# Fitting an antibody Fv to a UspA domain from Liquorilactobacillus vini

The chemical problem at this site was one of mixed surfaces. A binder had to cover aliphatic and aromatic side chains, find partners for the backbone groups of a β-strand, and live beside charges of both signs on the neighbouring helices and loops. The target was a UspA domain-containing protein from Liquorilactobacillus vini, or possibly one domain of it.

Target sequence: MMKENQPPQLLVCLSNSASNRQTLRLAADLAAGRQAKLSGIYISQSSTLVNDPGLLANFRLAEDLGMKITILYGTDRVHLLSEYAKQKKITTLIYERGYLKG

Starting Fv: VH: EVQLVQSGAEVKKPGESLKISCKASGYTYDYNVIGWVRQMPGKGLEWMGIIDIGDSDTRYSPSFQGQVTISADKSISTAYLQWSSLKASDTAMYYCARMKPFSNAFEYWGQGTLVTVSS VL: DIQMTQSPSSLSASVGDRVTITCQASQDIINQLNWYQQKPGKAPKLLIYDADDLETGVPSRFSGSGSGTDFTLTISSLQPEDIATYYCQQLDIQPLYTFGQGTKVEIK

A model of the two together, with the target as the first chain:
């Protein structure tokens, strides 16, 4: 059975890191070049209400770049990301160095 | 088929303790986060907190922090909402709801537990 | 903390009418807004998640729109079974869930 009309599914991980803005822009360039669907995900590990202007700025950039944003809460980032990617049939995961370690 | 079944209605007096339950069934993946929502008579919905049944990671609304205890028993896929000392103002309908995987919306809701606290 | 303001608090419309309900957040919540329907005596039911995604099994006459601070739930052709109270619910980037005060929809 042949697959038809299935664009690549790119998922970019959001964070409040300084390098996340460059990662978001790279992801957008990659998606445009591949004619791929682009979405973003943030996995919050906070148990309290925290206002983070840097994170909000990255969310706004992601939205301006055309990403649909998903926010999840949990402590096991790798597990949550793996299950999400599997369910949404993500073909490419984009993140900055060190994201999965921390 | 996903179902959330809550414990039955309660009639209590001020100062009494109470623990109500929400049993989740029909799930096939590891992500199982249950929220508790209060609805006072004639009023809107109020989020109380959430718990991940798998690891008991618990988050409270600031309005309810210290007022109730949310807990879980992973072995029977059950979340709990508990008061150590009920007040008349705790009279309300209490819903549990399961968070939709990957969107943080409350997708499935229990039938509600009516708690009446009166002298 | 984020305040959610729904408008109107109640409305009355005829079957077949287009109905719009708005929800305004006191600060930018991107697309983190959900809509629920609660019929009298029943538990709430999810209609729309992440601003504009229709939940499985919800009739296509329901739609959501908006991003940032201003969000709209639209019922394209009101039906008798749509008598309910509708709630928006936001999630800020910390896990604080806030419901709007509700919009009661009645049939004329």
């Amino acid at each position: 059975m042949m697959k038809e009309n299935q664009p690549p599914q790119l998922l970019v991980c959001l964070s409040n890191s300084a390098s996340n803005r460059q990662t978001l822009r790279l992801a957008a360039d990659l998606a445009a070049g591949r004619q791929a669907k682009l979405s973003g995900i943030y996995i919050s590990q906070s148990s309290t209400l925290v206002n983070d202007p840097g994170l909000l700025a990255n969310f706004r950039l992601a939205e301006d770049l055309g990403m649909k944003i998903t926010i999840l809460y949990g402590t096991d980032r790798v597990h949550l990301l793996s299950e999400y990617a599997k369910q949404k049939k993500i073909t490419t995961l984009i993140y900055e160095r060190g994201y999965l370690k921390g | 088929e996903v179902q959330l079944v809550q414990s039955g209605a309660e009639v209590k007096k001020p100062g009494e303790s109470l623990k109500i339950s929400c049993k989740a069934s029909g799930y096939t993946y590891d992500y199982n986060v249950i929220g508790w929502v209060r609805q006072m008579p004639g009023k809107g919905l109020e989020w109380m907190g959430i718990i991940d049944i798998g690891d008991s990671d618990t988050r409270y609304s600031p309005s309810f922090q210290g007022q109730v205890t949310i807990s879980a028993d992973k072995s029977i896929s059950t979340a709990y909402l508990q008061w150590s000392s009920l007040k008349a103002s705790d009279t309300a309908m209490y819903y549990c709801a399961r968070m939709k995987p990957f969107s943080n919306a409350f997708e499935y809701w229990g039938q509600g537990t009516l708690v009446t606290v009166s002298s | 903390d984020i305040q959610m303001t729904q408008s109107p608090s109640s409305l009355s419309a005829s079957v077949g009418d287009r109905v719009t309900i708005t929800c305004q957040a006191s600060q930018d919540i991107i697309n983190q807004l959900n809509w629920y329907q609660q019929k009298p005596g029943k538990a709430p039911k999810l209609l729309i998640y992440d601003a504009d995604d229709l939940e499985t099994g919800v009739p296509s006459r329901f739609s959501g729109s908006g991003s940032g601070t201003d969000f709209t739930l639209t019922i394209s052709s009101l039906q008798p079974e749509d008598i309910a109270t509708y709630y928006c619910q936001q999630l800020d980037i910390q896990p604080l869930y806030t419901f709007g005060q509700g919009t009661k929809v009645e049939i004329k």

All structures and outcomes here were computed from models of the complex, not measured. H: and L: mark the binder's heavy and light chains, numbered sequentially rather than by an antibody scheme, and residues without a prefix are the target's. Each variant was built on and compared with the working design, meaning the best one so far.

## CDR-L3 and the serine-rich loop

With asparagine in place of L:Gln94, predicted binding moved neither up nor down. The glutamine had rested against Thr48, whereas the shorter amide only grazed Ser46. That loop contact was apparently worth little, and the starting Fv remained the working design.

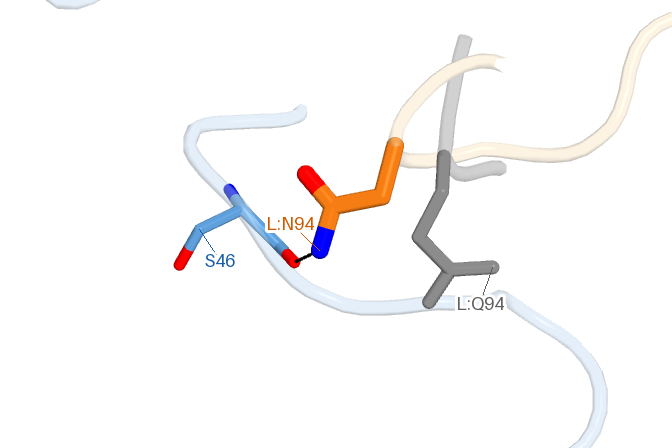
Asparagine in place of L:Gln94 near Ser46, with the old binder laid onto the new pose and the old side chain in gray, the new one in orange and target residues in blue. Only one of the repeated predictions is pictured each time, with dashes for its possible hydrogen bonds; some don't hold up in repeat predictions, and the text doesn't count them.

Under serine in place of L:Ile93, together with asparagine in place of L:Gln94, predicted affinity went down. The isoleucine had lain against Leu56, and the model could not place the new variant reliably. Since the asparagine alone had been neutral, the likelier cause was trading a branched hydrocarbon for a small polar group. Neither swap was kept.

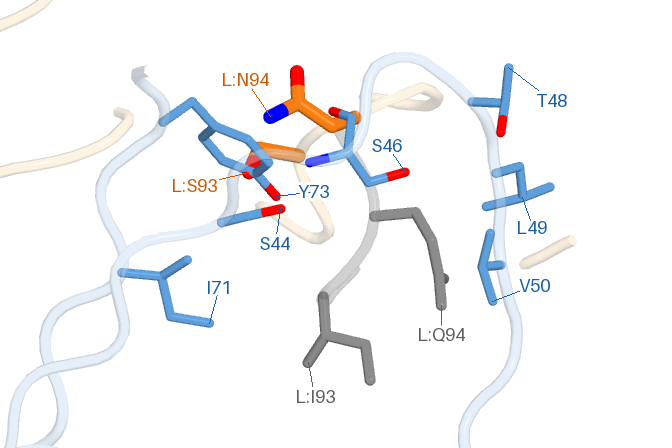
Serine in place of L:Ile93 and asparagine in place of L:Gln94, laid onto the earlier design's pose near Ser44, Thr48, Leu49 and Ile71.

## The central strand and its borders

The variant with tyrosine in place of H:Asp30 looked like a worse binder in the model and was dropped. The aspartate had only brushed His79, and the tyrosine left the binding geometry uncertain. So faint an original contact did not explain the loss.

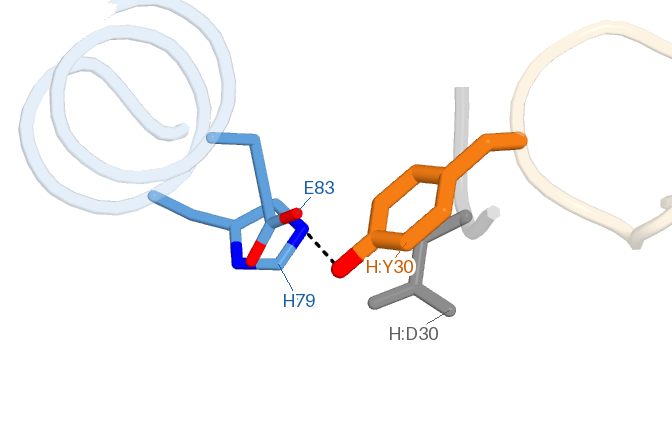
Tyrosine in place of H:Asp30, with His79 and Glu83.

As for leucine in place of L:Asn31, the Fv was predicted to bind worse, so the asparagine stayed. Its amide had hydrogen-bonded to the backbone of Ile69, and without it no dependable pose emerged. Leucine is similar in size but cannot make that bond, so it may have left a backbone group covered and unpaired.

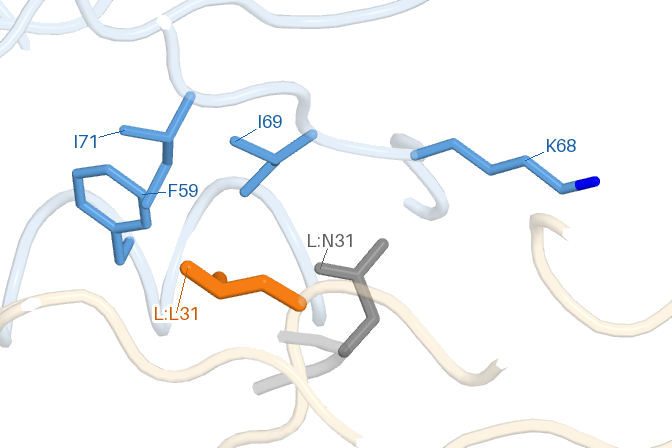
Leucine in place of L:Asn31, with Phe59, Lys68, Ile69 and Ile71.

Per the model, binding moved downward with glutamate in place of H:Asn104, and the swap was discarded. This CDR-H3 asparagine had hydrogen-bonded to the backbone of Ile71 and leaned on Tyr73. The glutamate variant had no well-defined pose. Extra length, a new charge and the loss of a hydrogen-bond donor were all plausible causes.

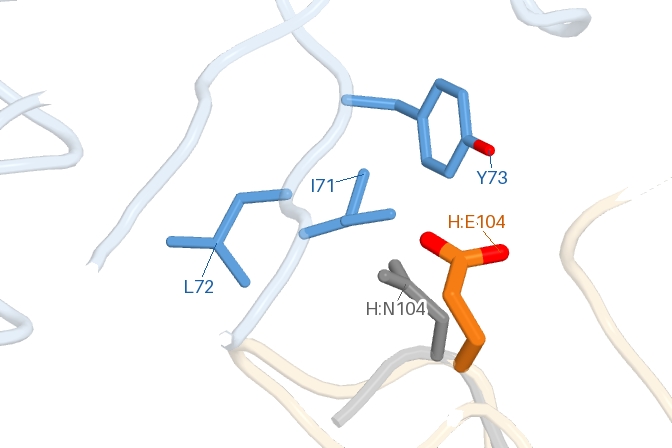
Glutamate in place of H:Asn104, with Ile71, Leu72 and Tyr73.

Under histidine in place of L:Asp53, computed affinity fell, and the aspartate was retained. It had formed a salt bridge with Lys68, as had its CDR-L2 neighbour L:Asp52. The histidine variant could not be docked with confidence. A mostly neutral imidazole is a poor substitute for a carboxylate beside lysine, and the neighbouring acid apparently could not compensate.

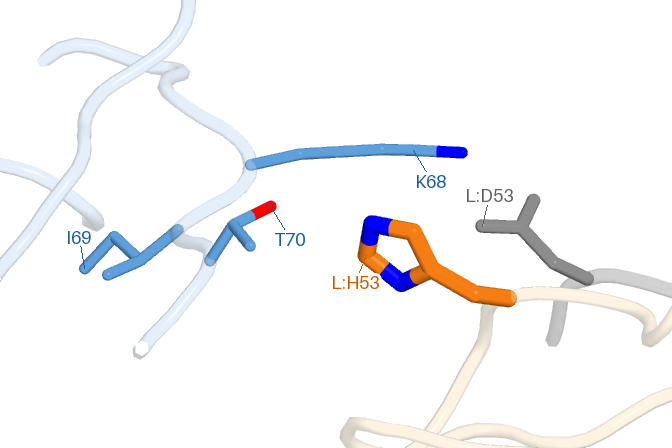
Histidine in place of L:Asp53, with Lys68, Ile69 and Thr70.

The variant combining glycine in place of H:Asp30 with leucine in place of H:Arg59 looked like a weaker binder in the prediction and was set aside. The aspartate had skimmed His79 and the arginine had lain against Ser47, but the new arrangement was unresolved. Glycine could have loosened CDR-H1, or leucine could have suited the polar loop poorly; the pair did not distinguish these.

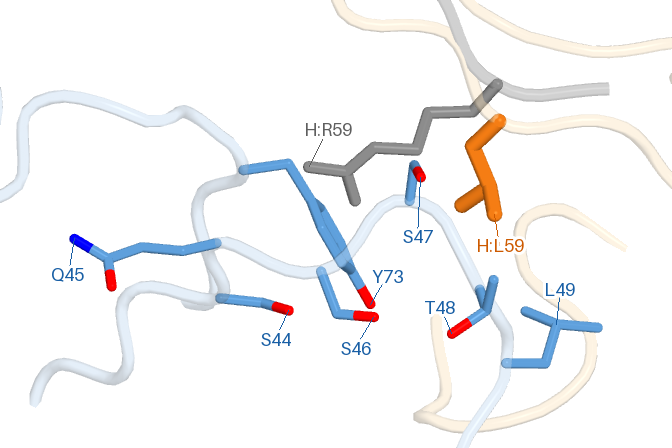
Leucine in place of H:Arg59, with Ser44, Ser46, Ser47 and Tyr73.

As for leucine in place of H:Tyr31, the Fv was expected to bind about as well as before. The tyrosine had touched Leu80, while the leucine made no consistent contact with the target. The ring seemed to contribute little in this pose, but with nothing gained, tyrosine stayed.

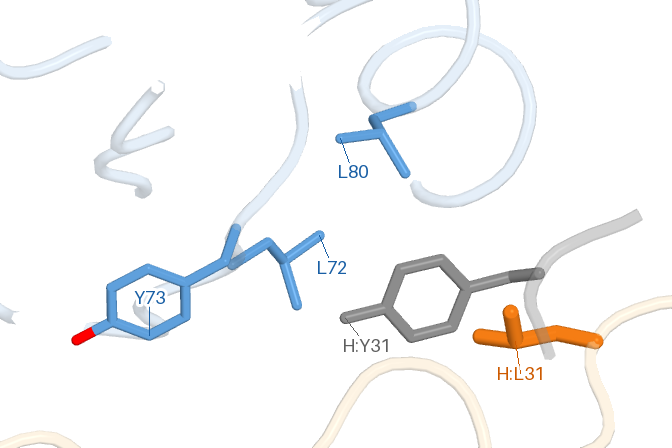
Leucine in place of H:Tyr31, with Leu72, Tyr73 and Leu80.

With phenylalanine in place of H:Tyr31 and aspartate in place of L:Gln32, modelled binding declined, and neither swap was adopted. The original residues had sat against Leu80 and Ile71 respectively, and the variant's placement was unreliable. A carboxylate against isoleucine was the more suspicious change, given that H:Tyr31 had tolerated leucine, but neither swap was tested alone.

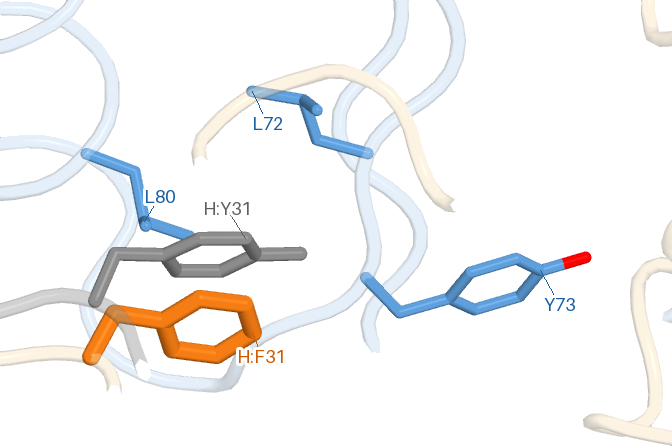
Phenylalanine in place of H:Tyr31, with Leu72, Tyr73 and Leu80.

Under aspartate in place of H:Asn104, predicted affinity dropped, so asparagine again stayed. No trustworthy pose remained in which to look for the Ile71 bond or the Tyr73 contact. Aspartate is nearly the same shape as asparagine, so length alone could not account for both acids. Probably the site needed an amide to donate to the backbone, or disfavored a partly buried negative charge.

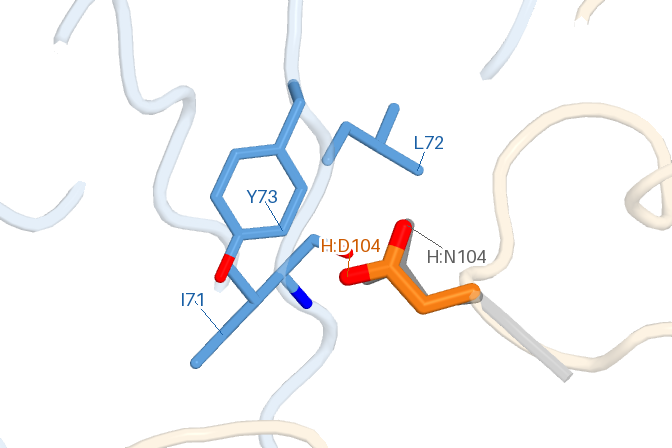
Aspartate in place of H:Asn104, laid onto the earlier design's pose beside Ile71, Leu72 and Tyr73.

## The two flanks of Ile71 and Tyr73

The variant with leucine in place of L:Gln32 looked like a better binder in the model and became the working design. The glutamine had touched Ile71, and the leucine reached both Ile71 and Phe59. A nonpolar side chain presumably covered that patch without the cost of stripping water from an amide.

Other contacts shifted too. H:Tyr31 gained Leu72 and a hydrogen bond to the Tyr73 backbone, and H:Ile50 met Tyr73. Meanwhile H:Asn104 lost its contact with Tyr73, and L:Asn31 its bond to Ile69.

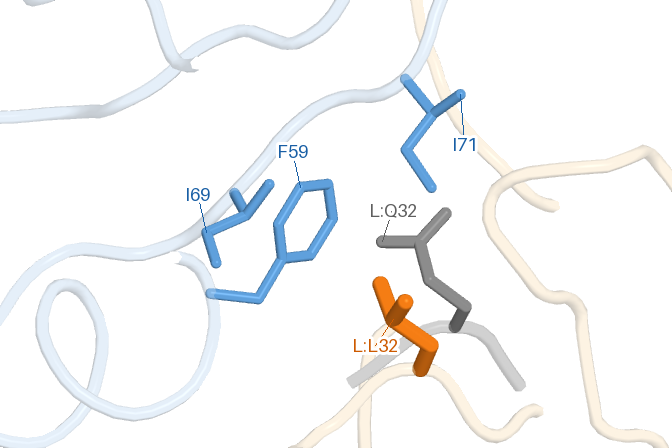
Leucine in place of L:Gln32, with Phe59, Ile69 and Ile71.

As for asparagine in place of H:Asp52, the Fv was predicted to bind better, and the swap was carried forward. The aspartate had hardly reached Tyr73, whereas the asparagine hydrogen-bonded to its backbone. As at H:Asn104, a neutral amide seemed to suit this strand better than an acid.

Elsewhere, H:Tyr31 gained a backbone hydrogen bond to Glu83, H:Asp57 met Gly74 and H:Phe102 met Lys88. L:Leu32 slipped off Ile71, and L:Ile93 lost contacts it had by then made with Tyr42 and Ser44, so the new bond was not the only difference.

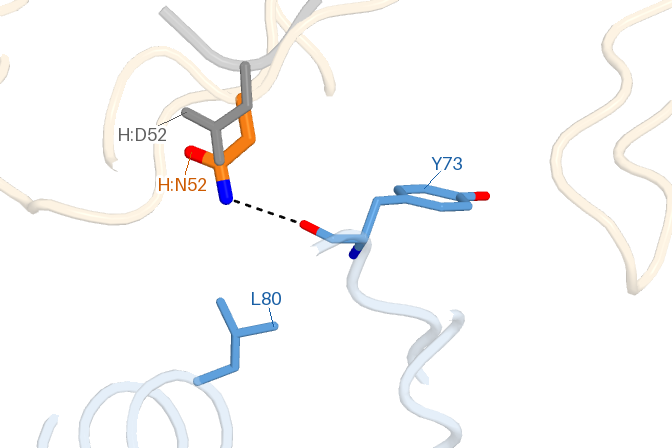
Asparagine in place of H:Asp52, with Tyr73 and Leu80.

Per the model, serine in place of H:Tyr29 left binding about level, and it was not taken up. The tyrosine had lain across Glu83 and Gln87, and the serine found no lasting partner. H:Phe102 exchanged Lys88 for Leu72, and H:Tyr31 lost its bond to Glu83. A ring resting on polar helix side chains was apparently dispensable.

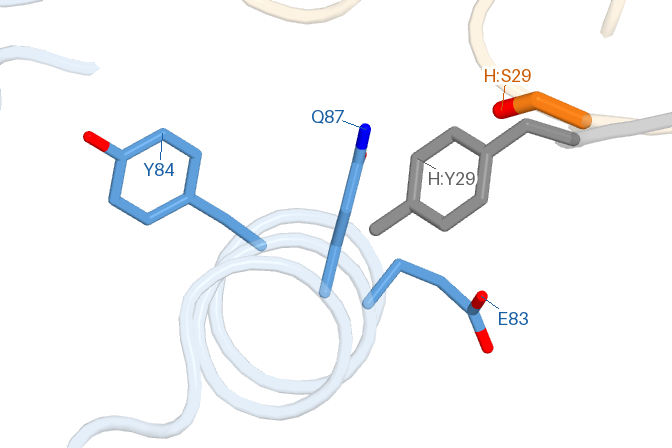
Serine in place of H:Tyr29, with Glu83, Tyr84 and Gln87.

## The Phe59 face and the Tyr84 helix

Under phenylalanine in place of L:Ile30, predicted affinity went up, making this the working design. The isoleucine had contacted Leu56, Phe59, Arg60 and Glu63. The ring gave up Leu56, kept the others and reached Ile69, so it plausibly helped by spanning helix and strand. H:Asp30 also settled against His79 and L:Asn31 against Lys68. The gain came despite L:Asp28 ending up near the like-charged Glu63.

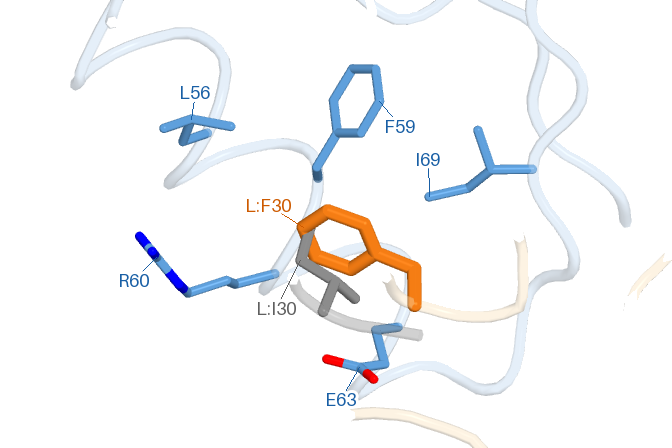
Phenylalanine in place of L:Ile30, with Leu56, Phe59, Arg60, Glu63 and Ile69.

The variant with glutamine in place of L:Ile93 looked like a poorer binder in the model and was dropped. In the working design, the isoleucine nestled among Tyr42, Leu55 and Phe59, with its backbone hydrogen-bonded to Ser44. The glutamine only skirted Val50, Asn51 and Leu56. L:Leu96 picked up Tyr73, but L:Gln94 lost Val50 and H:Asp30 moved away from Glu83. As with serine earlier, a polar group seemed unable to stand in for the hydrocarbon.

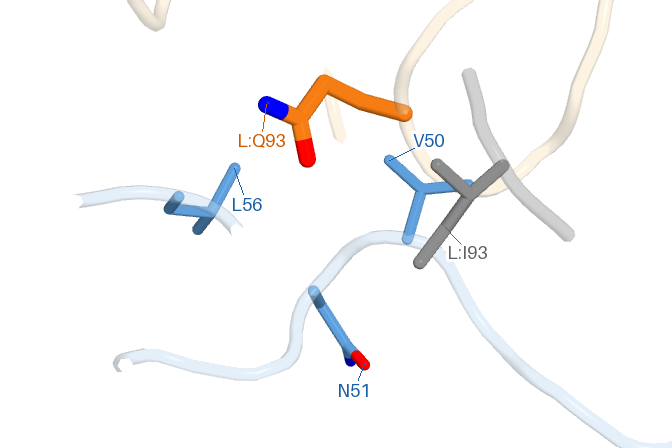
Glutamine in place of L:Ile93, with the old binder laid onto the new pose near Val50, Asn51 and Leu56.

As for serine in place of L:Leu32, the Fv was predicted to bind far worse, and leucine stayed. The leucine, back on Ile71 in the working design, gave way to a residue with no stable contact. L:Phe30 also lost Ile69, and L:Asn31 lost its restored bond to that residue's backbone. Nonpolar bulk here probably supported the neighbouring CDR-L1 contacts, a reading consistent with the glutamine and aspartate results.

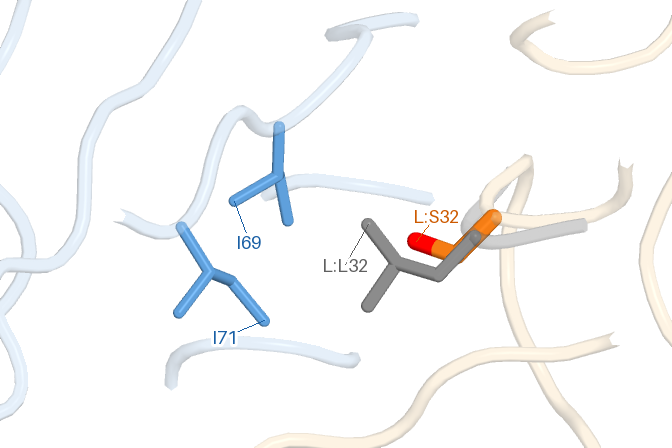
Serine in place of L:Leu32, with Ile69 and Ile71.

With methionine in place of H:Phe102 and arginine in place of L:Leu96, modelled binding moved upward, and both swaps entered the working design. Methionine lay against Glu83, Tyr84 and Gln87, just as phenylalanine had. Neither leucine nor arginine at L:96 engaged the target consistently. H:Asp30 stopped pressing on Glu83, and L:Gln94 left Val50. These contacts did not explain the gain, and neither swap could be credited alone.

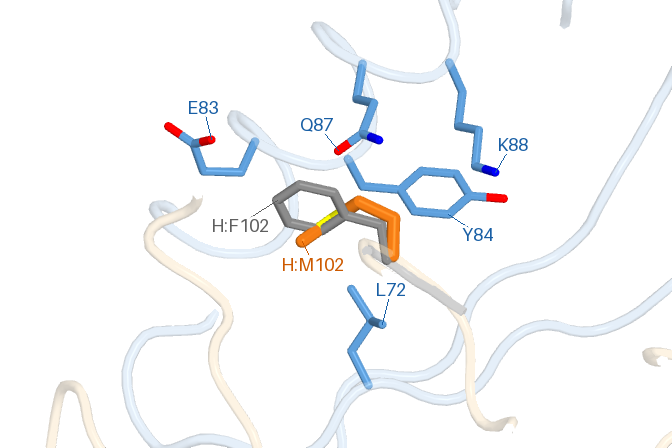
Methionine in place of H:Phe102, with Leu72, Glu83, Tyr84, Gln87 and Lys88.

Under glutamine in place of L:Ile93, now on this newer background, predicted affinity fell sharply, and isoleucine was retained. It had contacted Tyr42, Leu49, Leu55 and Phe59, with its backbone bonded to Ser44. The glutamine instead lay against Leu49, Val50 and Leu56 and made a main-chain hydrogen bond with Leu49. H:Tyr29 lost Gln87, H:Arg59 lost Tyr73, and L:Asp92 lost its backbone bond to Tyr73. The new contacts apparently could not make up for vacating the hydrophobic cluster and disturbing the rest of the interface.

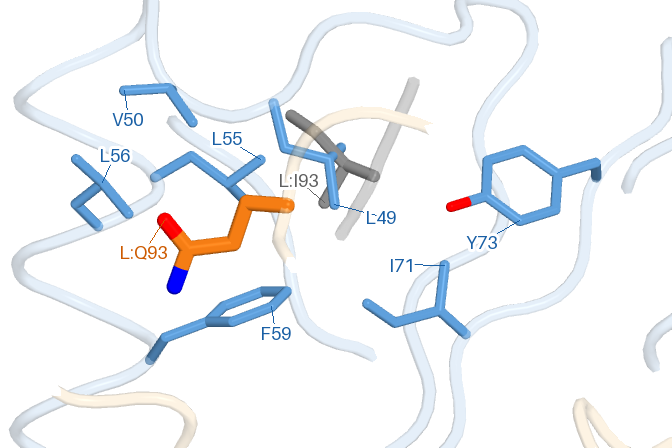
Glutamine in place of L:Ile93, with Leu49, Val50, Leu55, Leu56 and Phe59.

## The interface as a whole

The best design overall carried asparagine in place of H:Asp52, methionine in place of H:Phe102, phenylalanine in place of L:Ile30, leucine in place of L:Gln32 and arginine in place of L:Leu96. It was predicted to bind far better than the starting Fv, with a confidently modelled interface.

Final Fv: VH: EVQLVQSGAEVKKPGESLKISCKASGYTYDYNVIGWVRQMPGKGLEWMGIINIGDSDTRYSPSFQGQVTISADKSISTAYLQWSSLKASDTAMYYCARMKPMSNAFEYWGQGTLVTVSS VL: DIQMTQSPSSLSASVGDRVTITCQASQDIFNLLNWYQQKPGKAPKLLIYDADDLETGVPSRFSGSGSGTDFTLTISSLQPEDIATYYCQQLDIQPRYTFGQGTKVEIK

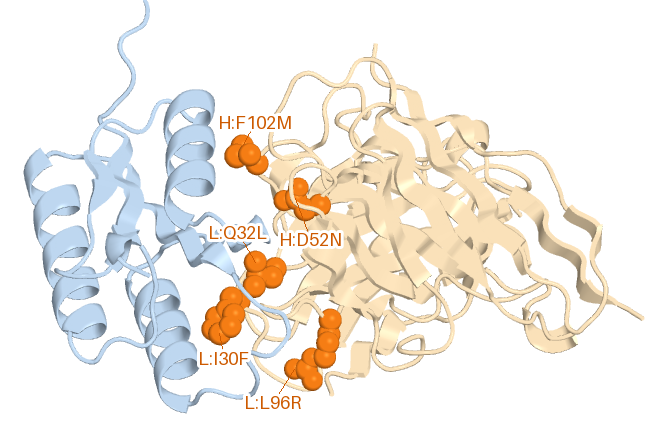
The whole final complex, with the target in pale blue, the binder in pale orange and the side chains that differ from the start as orange spheres.

The predictions favored substantial nonpolar side chains around the target's Phe59 and Ile71: an aromatic ring at L:30 reaching Ile69, leucine at L:32 on Ile71, and isoleucine at L:93 among Tyr42, Leu49, Leu55 and Phe59. Along the strand they favored neutral amides, with L:Asn31 and H:Asn104 bonded to the backbones of Ile69 and Ile71. Asparagine was also preferred at H:52, although its bond to Tyr73 was absent from the final model. Lys68 was served by the acids L:Asp52 and L:Asp53.

H:Met102 covered the Tyr84 helix, though its advantage was seen only together with L:Arg96. H:Tyr29, H:Tyr31 and L:Gln94 each tolerated a smaller residue when tested. The swaps to avoid, by these predictions, were polar residues at L:32 or L:93, acids at H:104, tyrosine at H:30, and those that removed the amide at L:31 or the charge at L:53.